# Mutating an antibody Fv against dynein light chain

The target was dynein light chain: MSDRKAVIKNADMSEDMQQDAVECATQALEKYNIEKDIAAHIKKEFDKKYNPTWHCIVGRNFGSYVTHETKHFIYFYLGQVAILLFKSG

The starting Fv, numbered sequentially along each chain, was: VH: QVQLVQSGAEVKKPGASVKVSCKASGYNISYGGINWMRQAPGQGLEWMGWIFPLLGKTTYADKFQGRVTFTLDTSISTAYMELSRLRSDDTAVYYCARRIYSSDVGRSYLEIWGQGTLVTVSS VL: DVVMTQSPLSLPVTLGQPASISCRSSQSLVDEDRGTLLHWYLQKPGQSPQLLIYLASNRASGVPDRFSGSGSGTDFTLKISRVEAEDVGVYYCMQSLQSPRTFGQGTKLEIK

All structures and binding changes here were predicted by computation, and none was checked by experiment.

## Round 1: VH Y31R + D104S

With Y31R + D104S, the modelled interaction got weaker. VH Y31 had hydrogen-bonded to the backbone of target S2 and rested against T26, while VH D104 had no steady contact. The variant could not be placed reliably, so its new contacts were unknown and the starting design remained the parent.

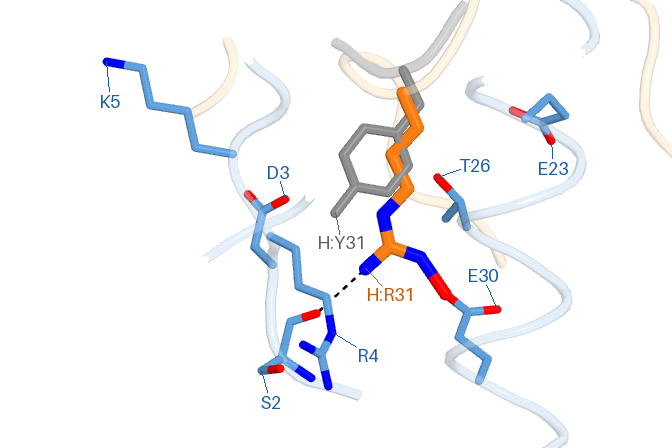
VH Y31R near target S2, T26 and E30, with the old side chain gray, the new one orange and target residues blue. Throughout, dashed lines are the polar contacts of just the one model drawn; some don't hold up in repeat predictions, and the text doesn't count them.

## Round 2: VH Y31F + G33E

This pair was expected to reduce affinity. Phenylalanine kept the ring of VH Y31 but lacked its hydroxyl, and glutamate added bulk and charge where VH G33 had grazed target Q19. Without a dependable pose, neither could be singled out.

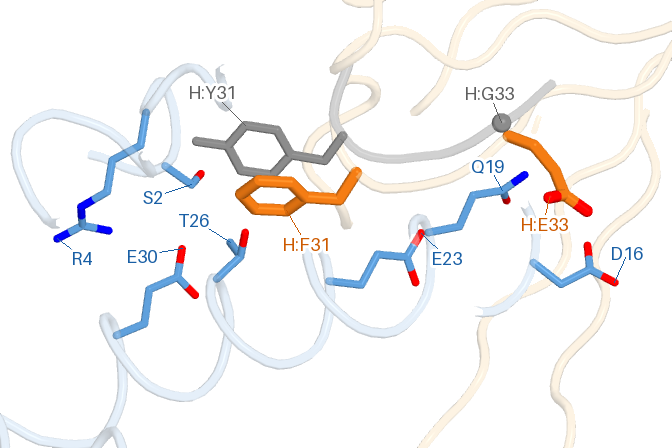
VH Y31F + G33E, overlaid on the parent's pose near target S2, Q19 and T26.

## Round 3: VH R98Y + VH Y101F + VL R34W

These mutations weakened the modelled interaction. They removed arginines that had formed salt bridges, VH R98 with target E23 and VL R34 with target D16. Lost charge pairing was a plausible cause, although the new geometry was unresolved.

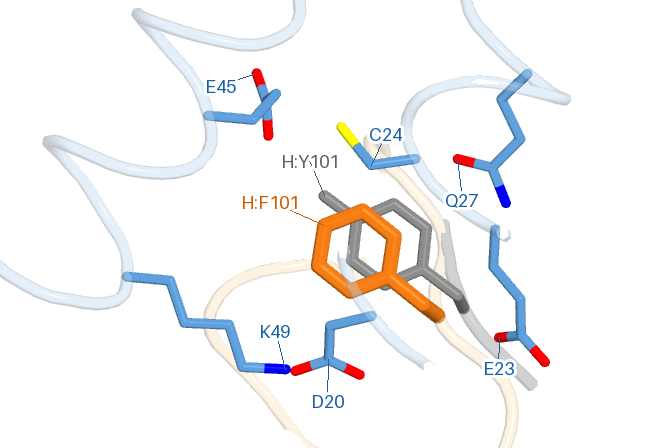
VH Y101F beside target D20, E23, C24 and Q27.

## Round 4: VH L55F + S103D + Y109R

Predicted affinity fell sharply with this combination, and no clear binding mode emerged. Phenylalanine may have crowded the space VH L55 occupied among target I8, Q18 and V22. VH Y109R also put a positive charge where tyrosine had leaned on target K49.

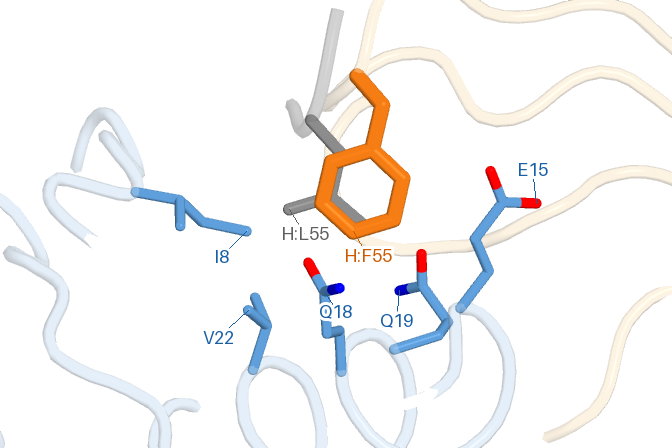
VH L55F near target I8, Q18 and V22.

## Round 5: VH N28L + Y101E

The modelled interaction got weaker with N28L + Y101E. Leucine's side chain could not replace the hydrogen bond from VH N28 to target S2. VH Y101 had covered target D20 and E23, which might repel a glutamate, but the variant's placement was uncertain.

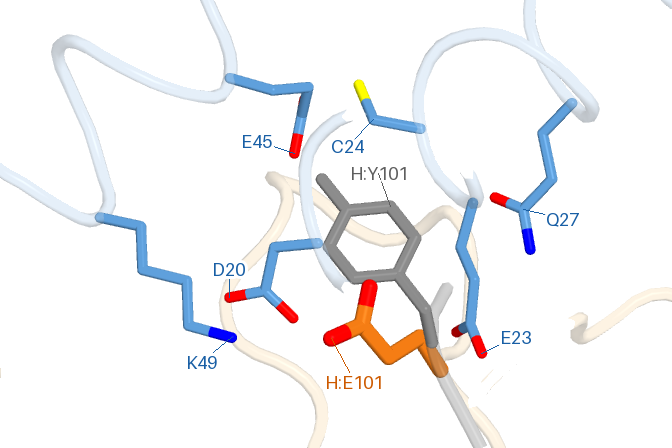
VH Y101E, overlaid on the parent's pose near target D20, E23 and Q27.

## Round 6: VH F52L + S108Q

Together, these mutations were expected to reduce affinity. VH F52 had lain against target Q19, and VH S108 had hydrogen-bonded to target K49. Losing the ring or lengthening the polar side chain could have spoiled the fit, though no reliable structure showed this.

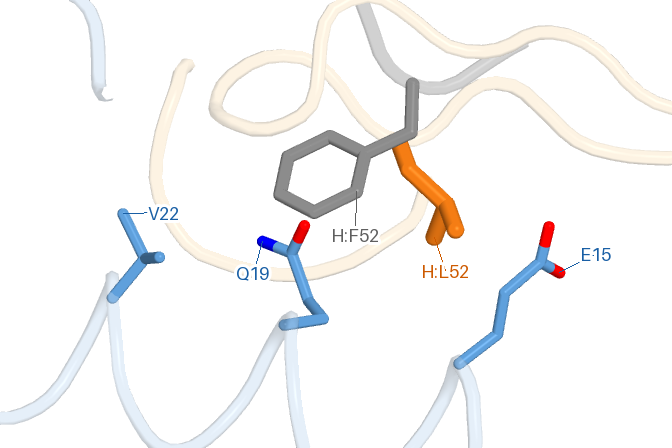
VH F52L near target E15, Q19 and V22.

## Round 7: VH Y31E + VH S102G + VL R34E

This set gave a weaker modelled interaction and an unsettled pose. VL R34E reversed a charge that had paired with target D16, while VH Y31E removed the ring lying on target T26. Extra carboxylates probably suited this acidic surface poorly.

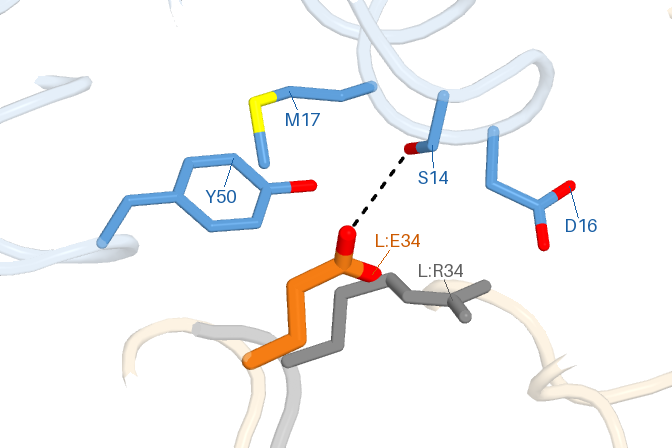
VL R34E beside target D16, M17 and Y50.

## Round 8: VH Y31Q + I100Y

Predicted binding weakened with Y31Q + I100Y. Glutamine gave up the aromatic contact with target T26, and tyrosine enlarged VH I100, which had no consistent target partner. The new contacts were too uncertain to explain the result.

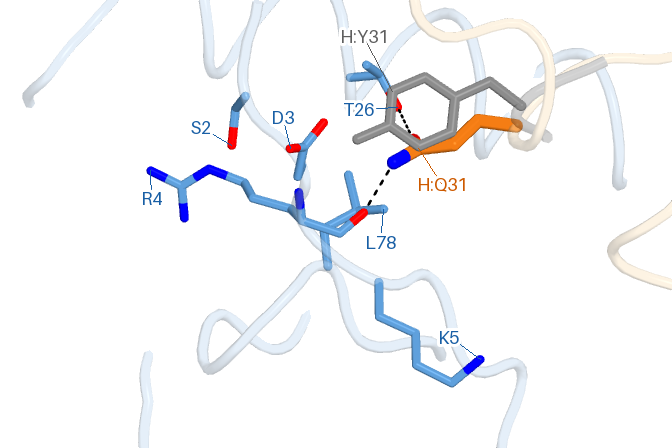
VH Y31Q near target S2, R4 and T26.

## Round 9: VH R99D + S103N

The modelled interaction became much weaker with this pair. VH R99 had formed a salt bridge with target D20, whereas VH S103 had only brushed target E45 and K48. Charge reversal was thus the likelier cause, although the variant had no trustworthy pose.

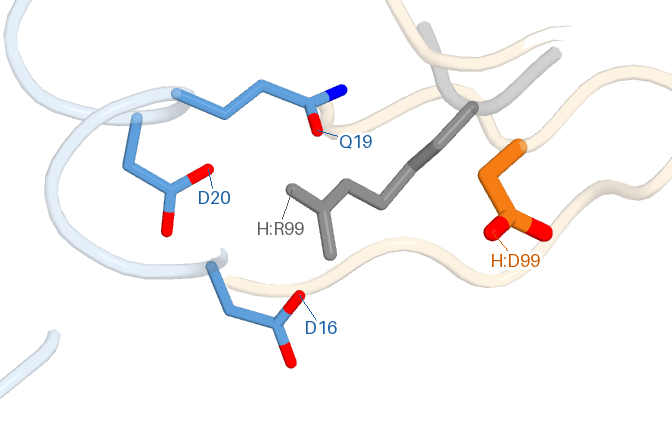
VH R99D near target D16, Q19 and D20.

## Round 10: VH G33H + R99E

G33H + R99E was expected to reduce affinity. An acid again replaced the partner of target D20, and histidine added bulk near target Q19. Repulsion fitted both charge reversals at VH 99, but the bound arrangement remained unclear.

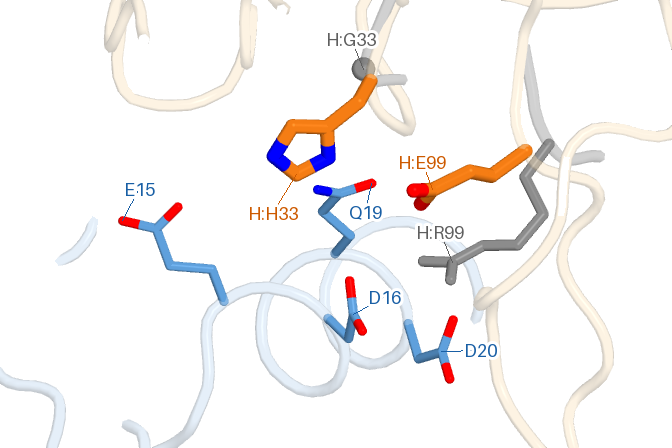
VH G33H + R99E, overlaid on the parent's pose near target D16, Q19 and D20.

## Round 11: VH Y31L + L55I

These mutations left the modelled interaction about the same, and the parent was kept. VH L31 still touched target T26 but lost the hydrogen bond to S2. VH I55 held target I8 while releasing Q18 and V22. The lost contacts were apparently dispensable here, perhaps because both positions kept some hydrophobic packing.

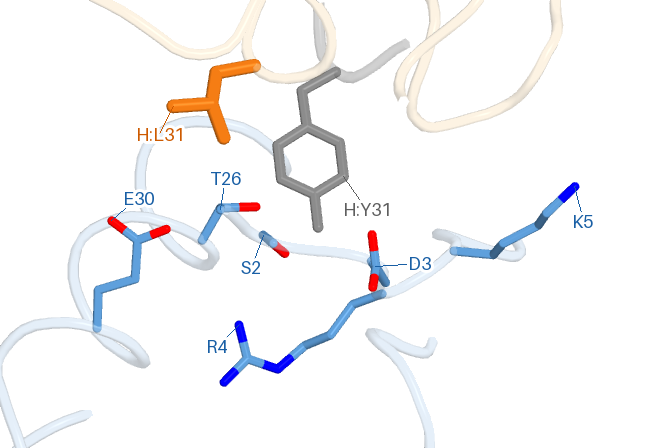
VH Y31L near target S2, T26 and E30.

## Round 12: VH Y31R + F52Y

With Y31R + F52Y, the modelled interaction got stronger, and this variant became the parent. VH R31 traded the hydrogen bond to target S2 for salt bridges with E23 and E30, still touching T26. VH Y52 stayed against target Q19 and added hydrogen bonds to its backbone and to E23.

Both side chains appeared to suit this acidic, polar helix. Yet Y31R had also been in the weaker variant of round 1, so the accompanying mutation evidently mattered.

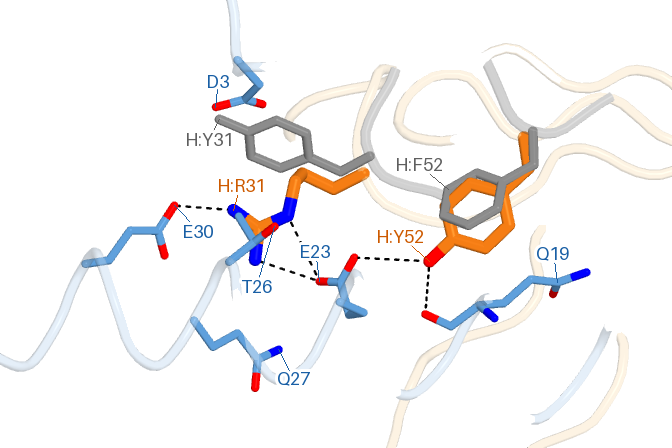
VH Y31R + F52Y near target Q19, E23 and E30, with the earlier binder overlaid on the new pose.

## Round 13: VH S30K + R99Y

This pair was expected to reduce affinity greatly. In the new parent, VH S30 had hydrogen-bonded to target D3, and VH R99 had paired with target D16. No firm pose emerged, but removing that arginine again accompanied a loss, this time without adding an acid.

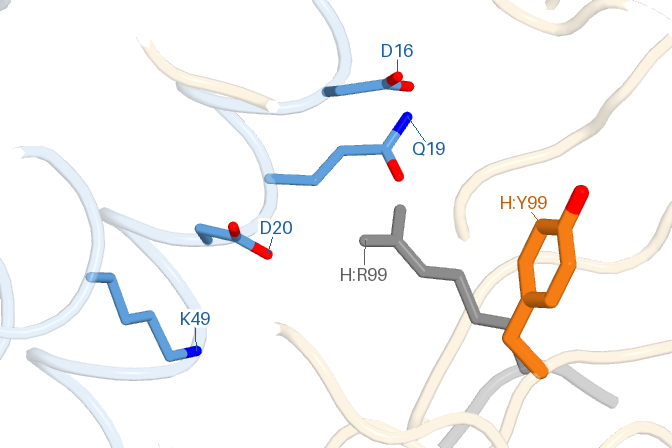
VH R99Y near target D16, Q19 and D20.

## Round 14: VH R31K + R107D

A far weaker modelled interaction followed R31K + R107D, with no dependable placement. Lysine kept the charge but may not have spanned target E23 and E30 as arginine had. VH R107 had no steady target contact, so any effect of reversing it was presumably indirect, through loop shape or overall charge.

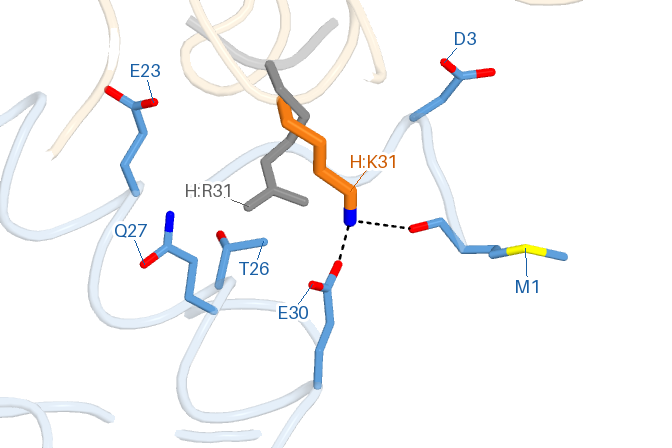
VH R31K near target E23, T26 and E30.

## Round 15: VH R31Y + Y52F + G106P

This combination was expected to enhance affinity and became the parent. VH Y31 replaced the salt bridges with packing against target E23, T26 and Q27 and a hydrogen bond to E30. VH F52 gave up its hydrogen bonds but lay across target Q19, V22 and E23. VH P106 reached target Y50, where glycine had made no steady contact.

Because two mutations undid round 12, only G106P separated this design from the start, which isolated its predicted benefit. Proline may have stiffened CDR-H3 as well as adding contact surface.

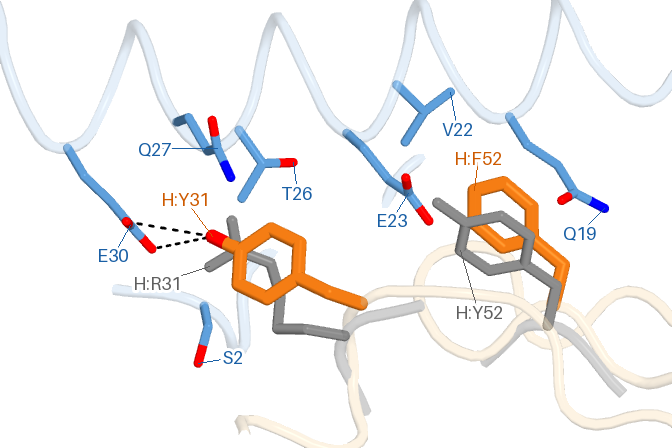
VH R31Y + Y52F near target Q19, V22, E23, T26 and E30.

## Round 16: VH F52Q + L54V + Y101N

These mutations made the modelled interaction much weaker. VH Q52 only grazed target Q19. VH V54 kept target V22 but lost E23 and a backbone hydrogen bond with A6. VH N101 hydrogen-bonded to target E23 and K49 instead of covering E23 and Q27. The new polar bonds apparently could not repay the lost packing.

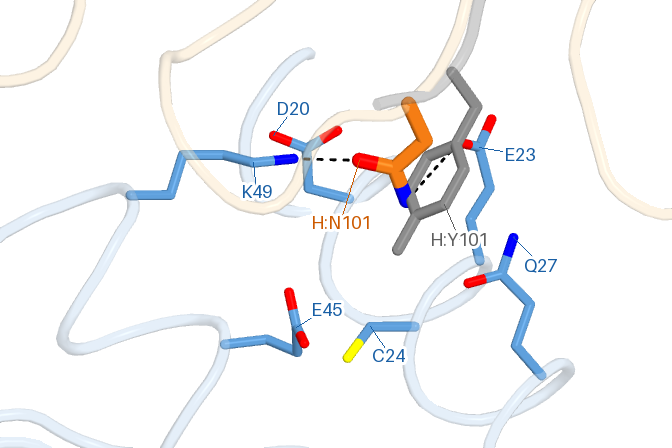
VH Y101N near target E23, Q27 and K49.

## Round 17: VH Y101H + S102Q

Predicted affinity dropped with Y101H + S102Q. VH H101 hydrogen-bonded to target Q27 but lost tyrosine's packing and its bond to target E45. VH Q102 lost serine's backbone hydrogen bond to target K49. Together, the changes seemed to loosen the grip of CDR-H3.

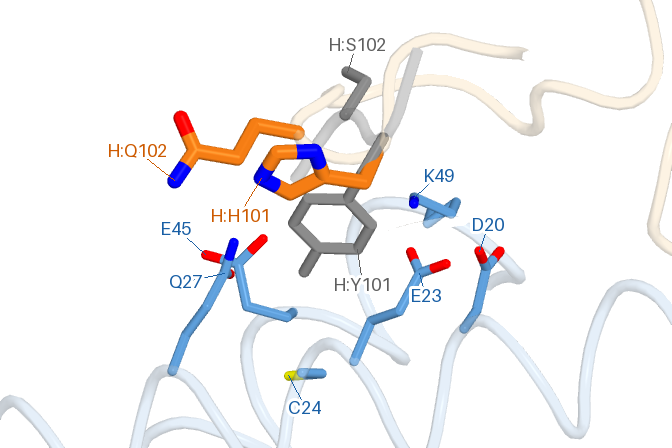
VH Y101H + S102Q near target E23, Q27, E45 and K49.

## Round 18: VH L55K + VL S96R

The modelled interaction got stronger with this pair, and both mutations were kept. VL R96 formed a salt bridge with target D16, which serine had scarcely reached. VH K55 still touched target I8 but no longer A6.

The pose also shifted, and VH Y31 left target E30 for A6, V22 and the backbone of R4. The added charge pair was a plausible contributor, but neither mutation was tested alone.

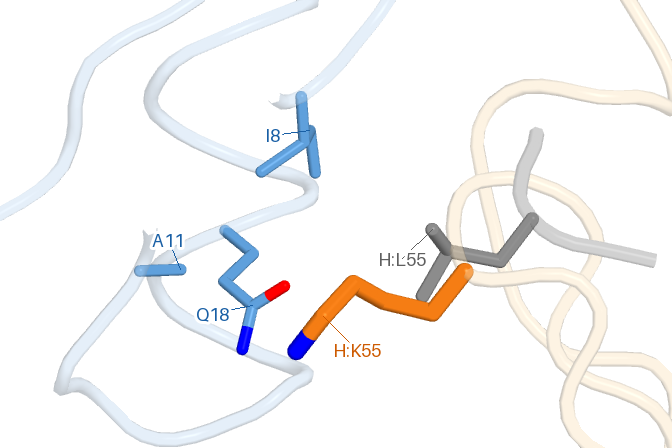
VH L55K near target I8, A11 and Q18, with the earlier binder overlaid on the new pose.

## VH L55K + VH G106P + VL S96R together

The best design overall carried these mutations and was expected to bind far more strongly than the start: VH: QVQLVQSGAEVKKPGASVKVSCKASGYNISYGGINWMRQAPGQGLEWMGWIFPLKGKTTYADKFQGRVTFTLDTSISTAYMELSRLRSDDTAVYYCARRIYSSDVPRSYLEIWGQGTLVTVSS VL: DVVMTQSPLSLPVTLGQPASISCRSSQSLVDEDRGTLLHWYLQKPGQSPQLLIYLASNRASGVPDRFSGSGSGTDFTLKISRVEAEDVGVYYCMQRLQSPRTFGQGTKLEIK

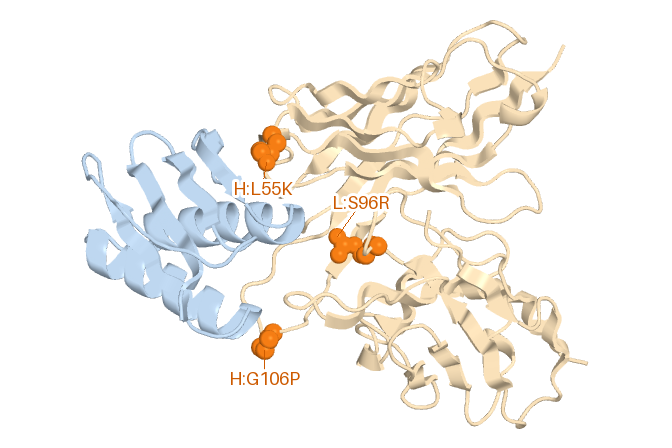
The final complex, with the target pale blue, the binder pale orange and side chains that differ from the start as orange spheres.

The predictions favored positive side chains facing the target's acids: VH K57 at target E15, VH R99 at target D16 and D20, and VL R34 and R96 at target D16. They also favored broad packing along that helix, with aromatics at VH 52 and 101 and leucine at VH 54. Tyrosine served at VH 31, although leucine and arginine fitted in particular combinations. At VH 55, leucine, isoleucine and lysine all reached target I8, while proline was favored at VH 106, ending up against target K48.

The predictions argued against adding acids to the binding loops or replacing VH R99, VH Y101 or VL R34. Every such variant had a weaker modelled interaction, though each carried other mutations too.